# Redesigning a minibinder against a bacterial family 19 glycoside hydrolase

The target is a glycoside hydrolase family 19 protein from Burkholderiales, possibly one domain of a longer chain.

Target sequence: MGFALTLDHLLASGVPPTLAKRMVDPLRAACALHAIDTKGRLAAFLGQAIVESSGFVRLDEVLTYSSAQRILDLFPSRVKTLAQAQSLVRKPVAFANCVYAGKNGNGDEASGDGYRFHGRGIFQLTGRAWYERAGRELGRPYLEQPDLLLQPSDACLSAAWYWKVCGCNELADARQLDAITKAINGPAMDQAARRRTEANEMLAILNTTTDTA

The binder is a 94-residue minibinder.

Starting binder sequence: MIREVFNEVFEEYEEGMPREELKELLREKAEEHGVELSEKRLDKILNSLIKFLSEGVDSMNIANLDDGSVLIVYYPKNGEESYEIIDHEEIDNQ

A model of the two together, with the target as the first chain:
């Protein structure tokens, strides 16, 4: 039987108590299902998950922006003028359909796929193709019910699935924390130092607590 | 879902809308989506919406939690996100 996450582990890591209580059982189940069941694997996984989700506060992608200039700055390849950006302020459906048209297997702007399959879950599953693949491989109806990925069970299940698809258990066993960050976050490796710190702090937490029933 | 309620409120929101008019719009959209809101929760959610509409908040998300609570996350232009959880109230009208 592998090593399992407890509520005390999440509380010690600084996850807000209300969110820790909601997430611990789904995290434990998803980790067990995908063999994230050693201290090293679990610490590395949680280091990524905590940073990606801001301590499990963020499971849904931010689509509601209050500033046209902010939209221009963030999405210059898709939003070219201030007038265009202004039309997207506080309009998350139009915004997502504009900026995610044609990405990751999405149809065009008129299809509505950009909003329908926006980023959801701990690792922000994004796009029709990823929703279809995760749904098929996990036996879950994500194409028909994309908001399932906002629920703790499916948010954790899809995160552990993506972690396994990326080969991150083997990277964790080899202590390749930056390779994991590149696999999860991509070439940008956003907040790589923070992800390393979170993983190392989680490992220390796991090493100082007893594994009792 | 409360997220869809917010989306539709934003479709009809006009700058300078009085608080009571915005409250009625929020109530109307909640009813259209089958989202039951006590007056207490409606006021709390309205306060959160007004906070976002102030110029101090860059972006926001709102979502239902599995126990019926509402999670609202605020992303400032600079600095770390903040959040609040509006606890559920049992809908006990029977």
């Amino acid at each position: 039987m592998g090593f399992a996450l407890t509520l005390d582990h999440l509380l010690a890591s600084g996850v807000p108590p209300t969110l820790a209580k909601r997430m611990v059982d789904p995290l434990r189940a998803a980790c067990a299902l995908h063999a994230i069941d050693t201290k090293g694997r679990l610490a590395a996984f949680l280091g990524q998950a905590i940073v990606e989700s801001s301590g499990f506060v963020r499971l849904d992608e931010v689509l509601t922006y209050s500033s046209a200039q902010r939209i221009l700055d963030l999405f210059p390849s898709r939003v070219k003028t201030l007038a265009q950006a202004q039309s997207l302020v506080r309009k998350p459906v139009a915004f997502a359909n504009c900026v995610y048209a044609g990405k990751n297997g999405n149809g065009d702007e008129a299809s509505g796929d950009g909003y329908r399959f926006h980023g959801r879950g701990i690792f922000q599953l994004t796009g029709r193709a990823w929703y279809e693949r995760a749904g098929r491989e996990l036996g879950r109806p994500y194409l028909e019910q994309p908001d399932l990925l906002l629920q703790p069970s499916d948010a954790c299940l899809s995160a552990a699935w993506y972690w396994k698809v990326c080969g991150c258990n083997e990277l964790a066993d080899a202590r390749q924390l930056d390779a994991i960050t590149k696999a999860i976050n991509g070439p940008a490796m956003d907040q790589a130092a923070r992800r390393r710190t979170e993983a190392n702090e989680m490992l220390a937490i796991l090493n100082t607590t007893t594994d009792t029933a | 879902m409360i997220r869809e309620v917010f989306n539709e409120v934003f479709e009809e929101y006009e700058e300078g809308m009085p608080r009571e008019e915005l409250k009625e719009l929020l109530r109307e959209k909640a009813e259209e989506h089958g989202v039951e809101l006590s007056e207490k929760r409606l006021d709390k959610i309205l306060n959160s919406l007004i906070k976002f509409l102030s110029e101090g908040v860059d972006s926001m998300n709102i979502a239902n939690l599995d126990d019926g609570s509402v999670l609202i996350v605020y992303y400032p232009k600079n600095g770390e996100e903040s959040y609040e959880i509006i606890d559920h109230e049992e809908i006990d009208n029977q």

Every statement about binding here rests on a computed interface score, and the structures are modelled too; nothing was measured, so whether any of these designs really binds is unknown.

1. How is binding affected by aspartate in place of Asn64 and tyrosine in place of Leu65? Both residues sit on the binder's first strand. Asn64 has no steady contact with the target, while Leu65 rests against the target's Arg22.

Result: Positively, and by a large predicted margin. Tyr65 still covers the target's Arg22 and now reaches Pro152 as well, while the backbone of Asp64 hydrogen-bonds to Gln151. The binder's Asp67 loses its salt bridge with Arg22, so the gain is not uniform. A broad aromatic ring probably suits this patch better than leucine, but the two substitutions are not separated. Both are carried forward in the new incumbent.

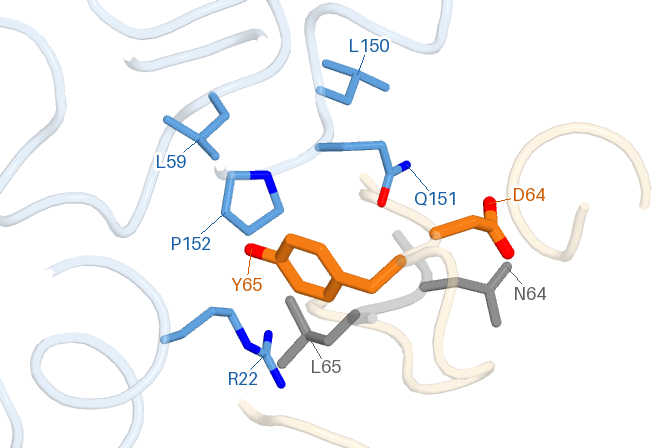
Asparagine 64 to aspartate and leucine 65 to tyrosine, with the old side chains in gray, the new ones in orange and the target's Arg22, Leu59, Leu150, Gln151 and Pro152 in blue. Each close-up shows one of several predicted models, with close polar atoms joined by dashes; the text counts only contacts that most of the models share.

2. After lysine replaces both Glu4 and Asn7, how well does this binder bind? The two residues lie on the binder's first helix. Each hydrogen-bonds to the target's Tyr115; Glu4 also packs against that ring, and Asn7 against Pro92.

Result: Probably much less well than before. The model no longer settles on a confident placement for the binder, so there are no new contacts to read. One possible reason is the charge: the pair removes one negative charge and adds two positive ones. Which lysine matters more cannot be told, and the incumbent stays.

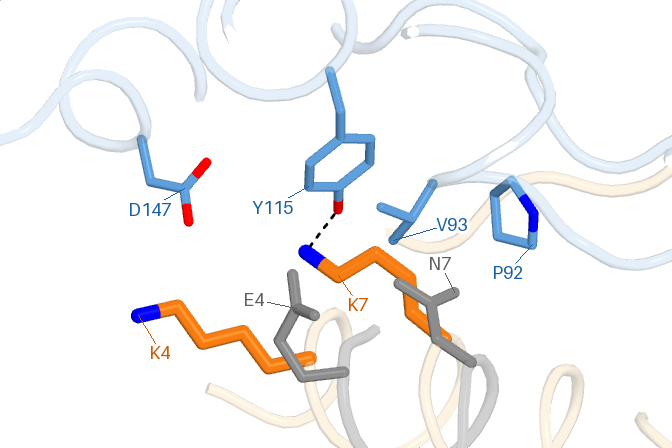
Lysine in place of Asn7 and Glu4, near the target's Pro92, Val93, Tyr115 and Asp147.

3. Does a triple substitution, with leucine for Glu4, methionine for Phe52 and glutamate for Asp67, reduce the binder's affinity for the target? Glu4 bonds to and packs on the target's Tyr115. Phe52, on the third helix, lies against Thr64, Ser66 and Arg90. Asp67, in a loop, only grazes Arg22.

Result: Yes, affinity seems to decrease, and by a lot. Again the prediction gives no trustworthy pose. Leucine gives up the charge of Glu4 and methionine the aromatic ring of Phe52, but with three changes made together none can be singled out. The incumbent is unchanged.

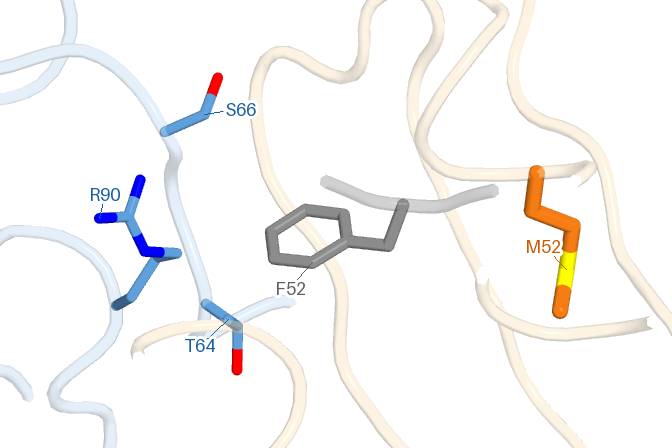
Methionine in place of Phe52, laid onto the earlier design's pose, with the target's Thr64, Ser66 and Arg90.

4. With glutamine in place of Glu4 and asparagine in place of Asp66, would the binder hold the target more firmly? Glu4 has its hydrogen bond and packing at the target's Tyr115. Asp66, in the loop after the first strand, packs on Gln151 and bonds to it through its backbone.

Result: No, about as firmly as before, by prediction. Gln4 loses steady contact with the target, yet Asn66 keeps both of its interactions with Gln151. That fits a bond made by the backbone, which need not depend on the side chain's charge. The binder's Glu15 also gains a salt bridge with Arg90, while Met1 loses its packing on Asp147. Neither substitution is kept.

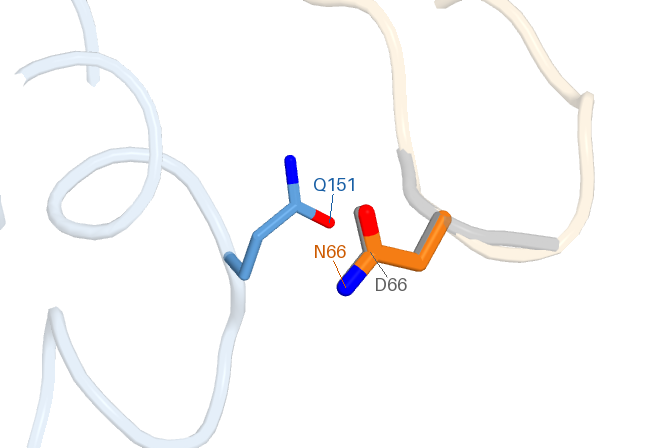
Asparagine in place of Asp66, beside the target's Gln151.

5. Classify the effect of glutamate in place of the binder's Tyr65 on interface affinity: enhancing, neutral or detrimental? This is the tyrosine introduced in the first trial, packed against the target's Arg22 and Pro152.

Result: Detrimental, with a large predicted loss. Glu65 does form a salt bridge with the target's Arg22, but the packing on Pro152 disappears. The likely lesson is that one opposite charge does not make up for the lost aromatic surface. Tyr65 remains in the incumbent.

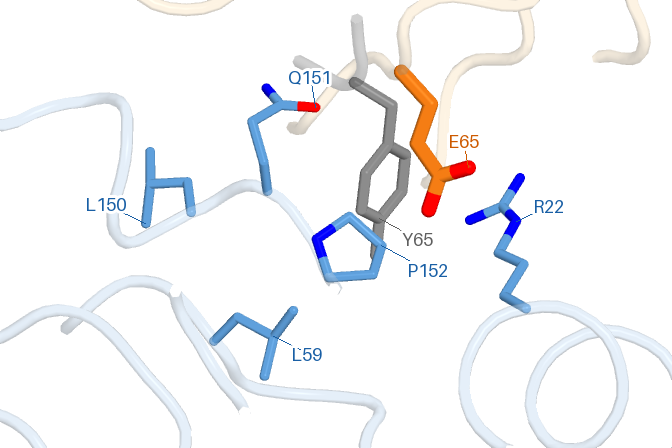
Glutamate in place of Tyr65, with the target's Arg22, Leu59, Leu150, Gln151 and Pro152.

6. What is the effect on binding, of tryptophan in place of Ser59? This small residue on the binder's first strand packs against the target's Tyr65.

Result: Negative, a plain predicted loss. Trp59 touches more of the target than serine did, covering both Val62 and Tyr65, and two salt bridges appear elsewhere: the binder's Glu11 with Lys91, and Glu81 with Arg58. However, the binder's Tyr75 loses its packing on Val62. Perhaps the bulky side chain crowds its neighbors, though the contact list alone does not prove it. Ser59 stays.

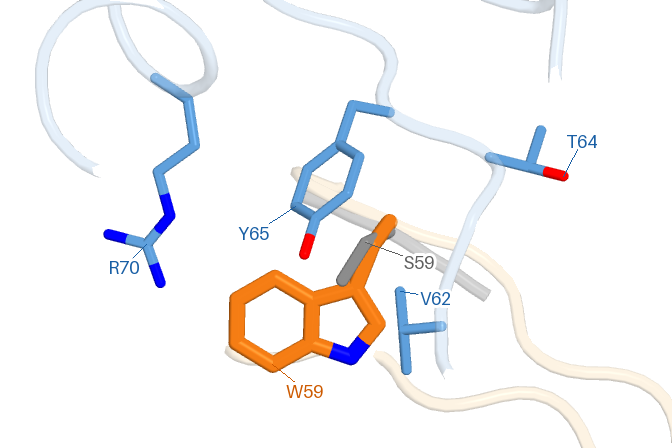
Tryptophan in place of Ser59, near the target's Val62, Thr64, Tyr65 and Arg70.

7. How is binding affected by asparagine in place of both Glu4 and Asp58? Glu4 contacts the target's Tyr115 as before. Asp58, at the start of the binder's first strand, forms a salt bridge with Arg70, packs on it, and makes backbone hydrogen bonds to Ser66.

Result: Negatively, and strongly so in the prediction. Asn58 keeps the backbone bonds to the target's Ser66 but loses both interactions with Arg70; Asn4 now only brushes Tyr115. Asparagine has no charge with which to answer an arginine, so position 58 is the natural suspect, although the pair does not isolate it. The incumbent carries on.

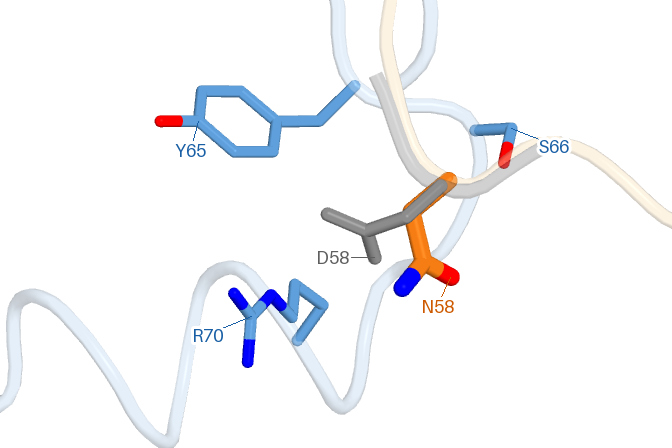
Asparagine in place of Asp58, with the target's Tyr65, Ser66 and Arg70.

8. After tryptophan replaces Phe10, methionine replaces Phe52 and leucine replaces Tyr83, how well does this binder bind? Phe10, on the first helix, packs on the target's Thr64 and Arg90. Phe52 shares those neighbors and adds Ser66. Tyr83, on the third strand, covers Pro16 and Val57.

Result: Probably much less well than before. No reliable pose emerges, so the fate of each contact is unknown. Two of the three changes remove an aromatic ring, which may contribute, but the blame cannot be divided among them. All three original residues stay.

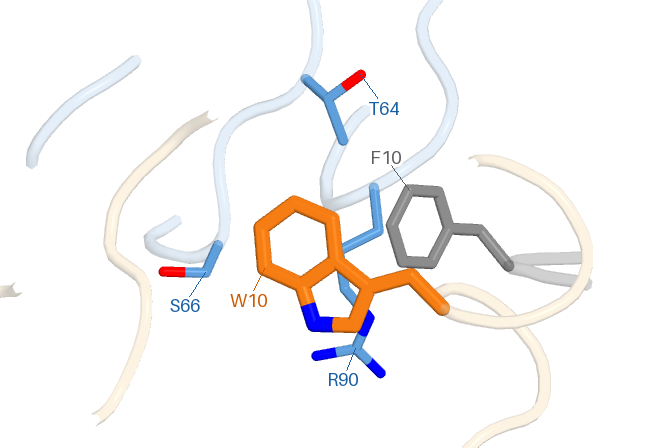
Tryptophan in place of Phe10, near the target's Thr64, Ser66 and Arg90.

9. Does arginine in place of the binder's Tyr65 reduce its affinity for the target? The tyrosine still packs on the target's Arg22 and Pro152.

Result: Yes, affinity seems to decrease, again by a large margin. Arg65 stays against the target's Arg22, but now two positive charges sit close together, and Pro152 is no longer covered. The binder's Ser69 also loses its hydrogen bond to Arg22, and Ile85 its packing on Thr18. Repulsion is a likely part of the cost. Yet glutamate, with the opposite charge, fared badly here too, so losing the ring probably matters as well. Tyr65 is retained.

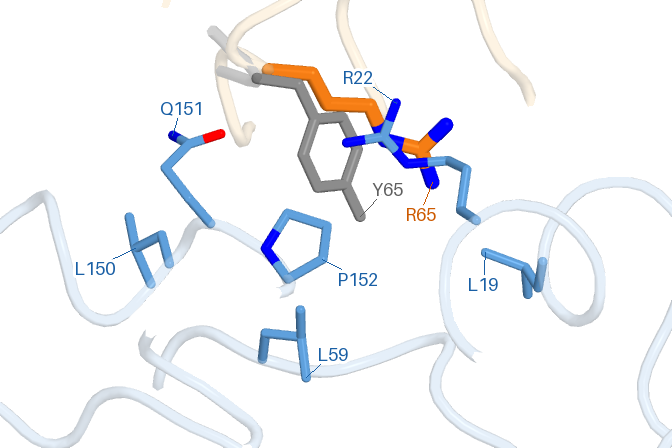
Arginine in place of Tyr65, with the target's Leu19, Arg22, Leu59, Leu150, Gln151 and Pro152.

10. With glutamine in place of Met60 and alanine in place of Ile62, would the binder hold on more firmly? Both lie on the first strand. Met60 pairs backbone to backbone with the target's Thr64 and packs its side chain there; Ile62 barely meets Asp60.

Result: No, much less firmly, by prediction. Gln60 keeps the backbone pairing but not the packing, and the binder's Asn61 loses its contact with Val62. A polar side chain is probably a poorer fit than methionine against this spot, though the smaller alanine at 62 may share the blame. Neither is adopted.

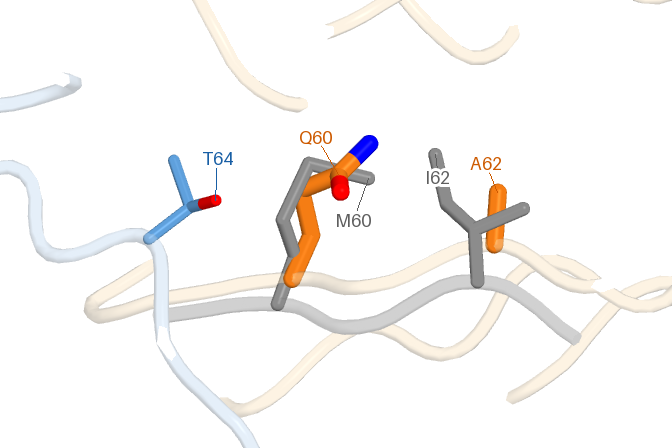
Glutamine in place of Met60 and alanine in place of Ile62, near the target's Thr64.

11. Classify the effect of threonine in place of Phe52 on interface affinity: enhancing, neutral or detrimental? Here the third-helix phenylalanine, which packs on the target's Thr64, Ser66 and Arg90, is changed alone.

Result: Neutral, as far as the prediction can tell. Thr52 makes only slight contact with Arg90, so most of the packing vanishes without a clear penalty. The contacts do not explain why. Phe52 stays in the incumbent, but its ring looks less essential than its neighbors suggest.

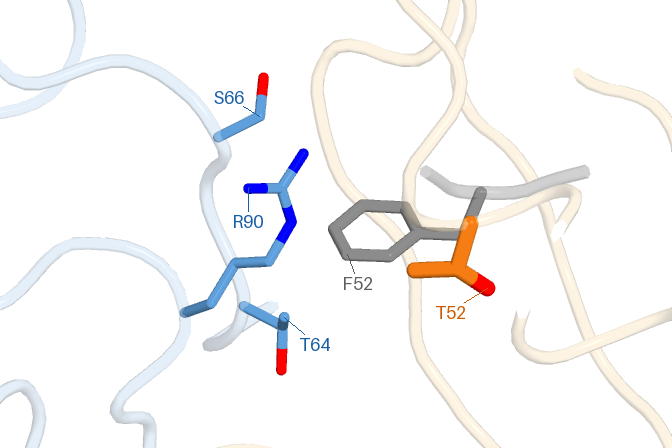
Threonine in place of Phe52, with the target's Thr64, Ser66 and Arg90.

12. What is the effect on binding, of isoleucine in place of Ala63? This first-strand alanine has no steady contact with the target.

Result: Positive, a plain predicted improvement. Ile63 now packs on the target's Leu59 and Asp60, probably because the larger hydrophobic side chain fills space that alanine left open. Elsewhere, the binder's Asp67 regains its salt bridge with Arg22, Glu11 pairs with Lys91, and Tyr75 hydrogen-bonds to Arg58. Ile63 joins Asp64 and Tyr65 in the new incumbent.

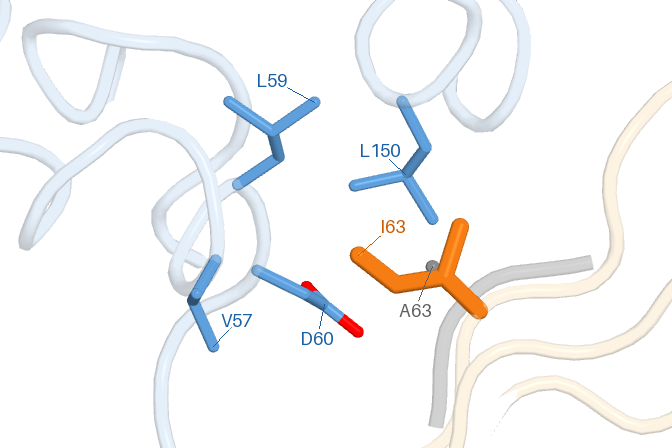
Isoleucine in place of Ala63, near the target's Val57, Leu59, Asp60 and Leu150.

13. How is binding affected by arginine in place of Lys44? This residue is on the binder's third helix and has no steady contact with the target.

Result: It isn't, really, according to the prediction. Arg44 does not touch the target either, and the substitution keeps the same positive charge. The one recorded gain is elsewhere, where the binder's Tyr83 packs on Leu19. Lys44 stays.

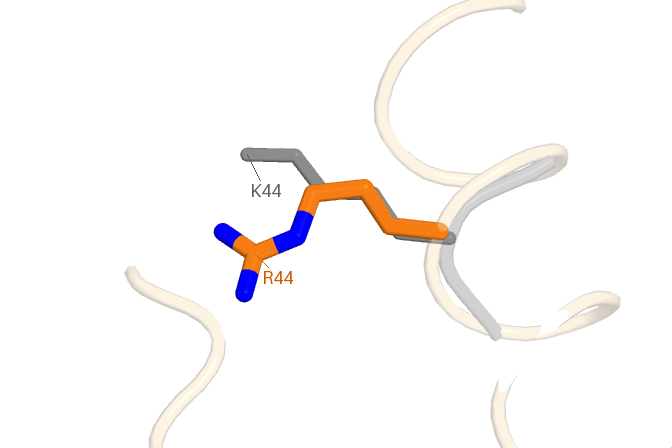
Arginine in place of Lys44, with no target residue close enough to be drawn.

14. After leucine replaces Phe52, lysine replaces Ser59 and aspartate replaces Glu81, how well does this binder bind? Phe52 packs on the target's Thr64, Ser66 and Arg90, Ser59 packs on Tyr65, and the loop residue Glu81 hydrogen-bonds to Ser54.

Result: Probably much less well than before. The binder has no dependable predicted placement, so the contacts cannot show which change is responsible. Threonine at 52 was tolerated in the previous incumbent, which hints that losing the ring may not be the whole story. Nothing is carried forward.

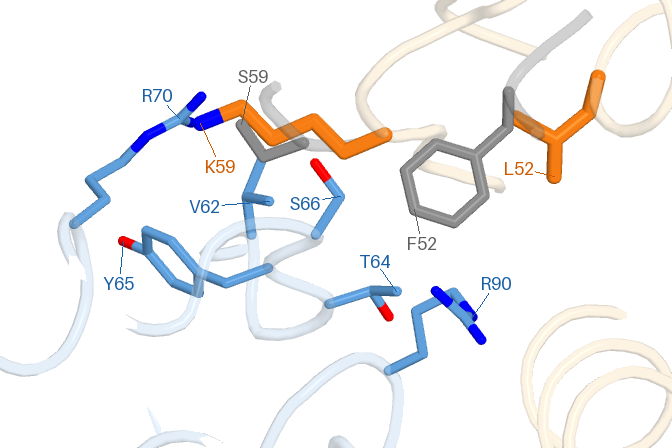
Lysine in place of Ser59 and leucine in place of Phe52, near the target's Val62, Thr64, Tyr65, Ser66, Arg70 and Arg90.

15. Does a combination of isoleucine for Asn7, valine for Ile50 and threonine for Val73 reduce the binder's affinity for the target? Asn7 hydrogen-bonds to the target's Tyr115. Ile50, on the third helix, has no steady contact, and Val73, on the second strand, packs on Val57.

Result: No, affinity seems to increase, by a plain margin. Ile7 packs on the target's Pro92 and Val93, a sensible match of hydrophobic surfaces. The hydrogen bonds from positions 4 and 7 to Tyr115 are both lost. Val50 remains out of contact, and Thr73 still packs on Val57. Position 7 shows the clearest change, but the trio was not split. All three enter the new incumbent.

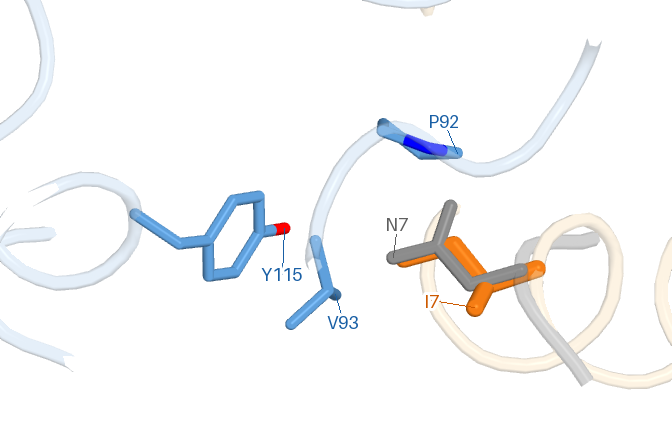
Isoleucine in place of Asn7, with the target's Pro92, Val93 and Tyr115.

16. With aspartate in place of Glu11, would the binder hold the target more firmly? Glu11, on the first helix, makes only marginal contact with the target's Lys91.

Result: No, about as firmly as before, by prediction. Asp11 forms a salt bridge with Lys91, but both residues carry the same negative charge, and the added contact brings no clear gain. Glu11 stays.

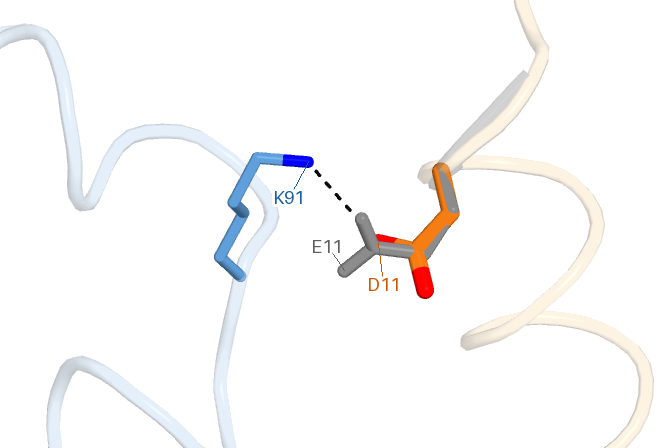
Aspartate in place of Glu11, beside the target's Lys91.

17. Classify the effect of aspartate for Glu11 together with valine for Ile91 on interface affinity: enhancing, neutral or detrimental? Glu11 again only skims the target's Lys91, and Ile91, in a loop near the binder's end, has no steady contact.

Result: Neutral, in the prediction. Asp11 forms the same salt bridge with Lys91, and Val91 stays clear of the target. Trading one hydrophobic residue for a slightly smaller one away from the interface would be expected to matter little. The incumbent is unchanged.

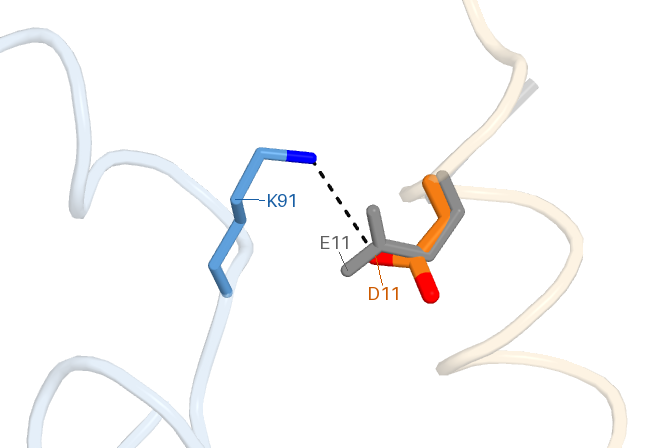
Aspartate in place of Glu11, with the target's Lys91.

The best design overall is therefore the candidate from trial 15, predicted to bind far better than the start. It carries Ile7, Val50, Ile63, Asp64, Tyr65 and Thr73.

Final binder sequence: MIREVFIEVFEEYEEGMPREELKELLREKAEEHGVELSEKRLDKILNSLVKFLSEGVDSMNIIDYDDGSVLITYYPKNGEESYEIIDHEEIDNQ

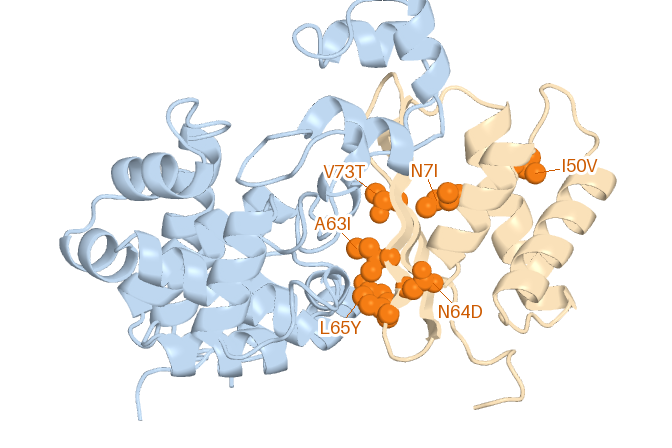
The whole final complex, with the target in pale blue, the binder in pale orange and the side chains that differ from the start as orange spheres.

What does this target want from a binder? The predictions favor a first strand that covers the target closely. At position 65 they favor tyrosine, which packs on the target's Arg22 and Pro152; glutamate and arginine both cost a great deal there. At 63 they favor a hydrophobic side chain large enough to reach Leu59 and Asp60. Aspartate at 58, facing Arg70, and methionine at 60, against Thr64, also look worth keeping, though each was tested only alongside another change. At 59, small serine is favored over bulky tryptophan.

On the first helix, a hydrophobic residue at position 7 appears to suit Pro92 and Val93, with the caveat that it arrived with two other changes. Lysines at 4 and 7 together are best avoided. Position 11 accepts either acidic residue, with no predicted gain from the shorter one.

Position 52 calls for caution: threonine alone was tolerated, while methionine and leucine appeared only in combinations that failed in the prediction. The broader lesson is that extra contacts are not enough. Tryptophan at 59 and glutamate at 65 both gained interactions, yet the predictions favor the residues they replaced.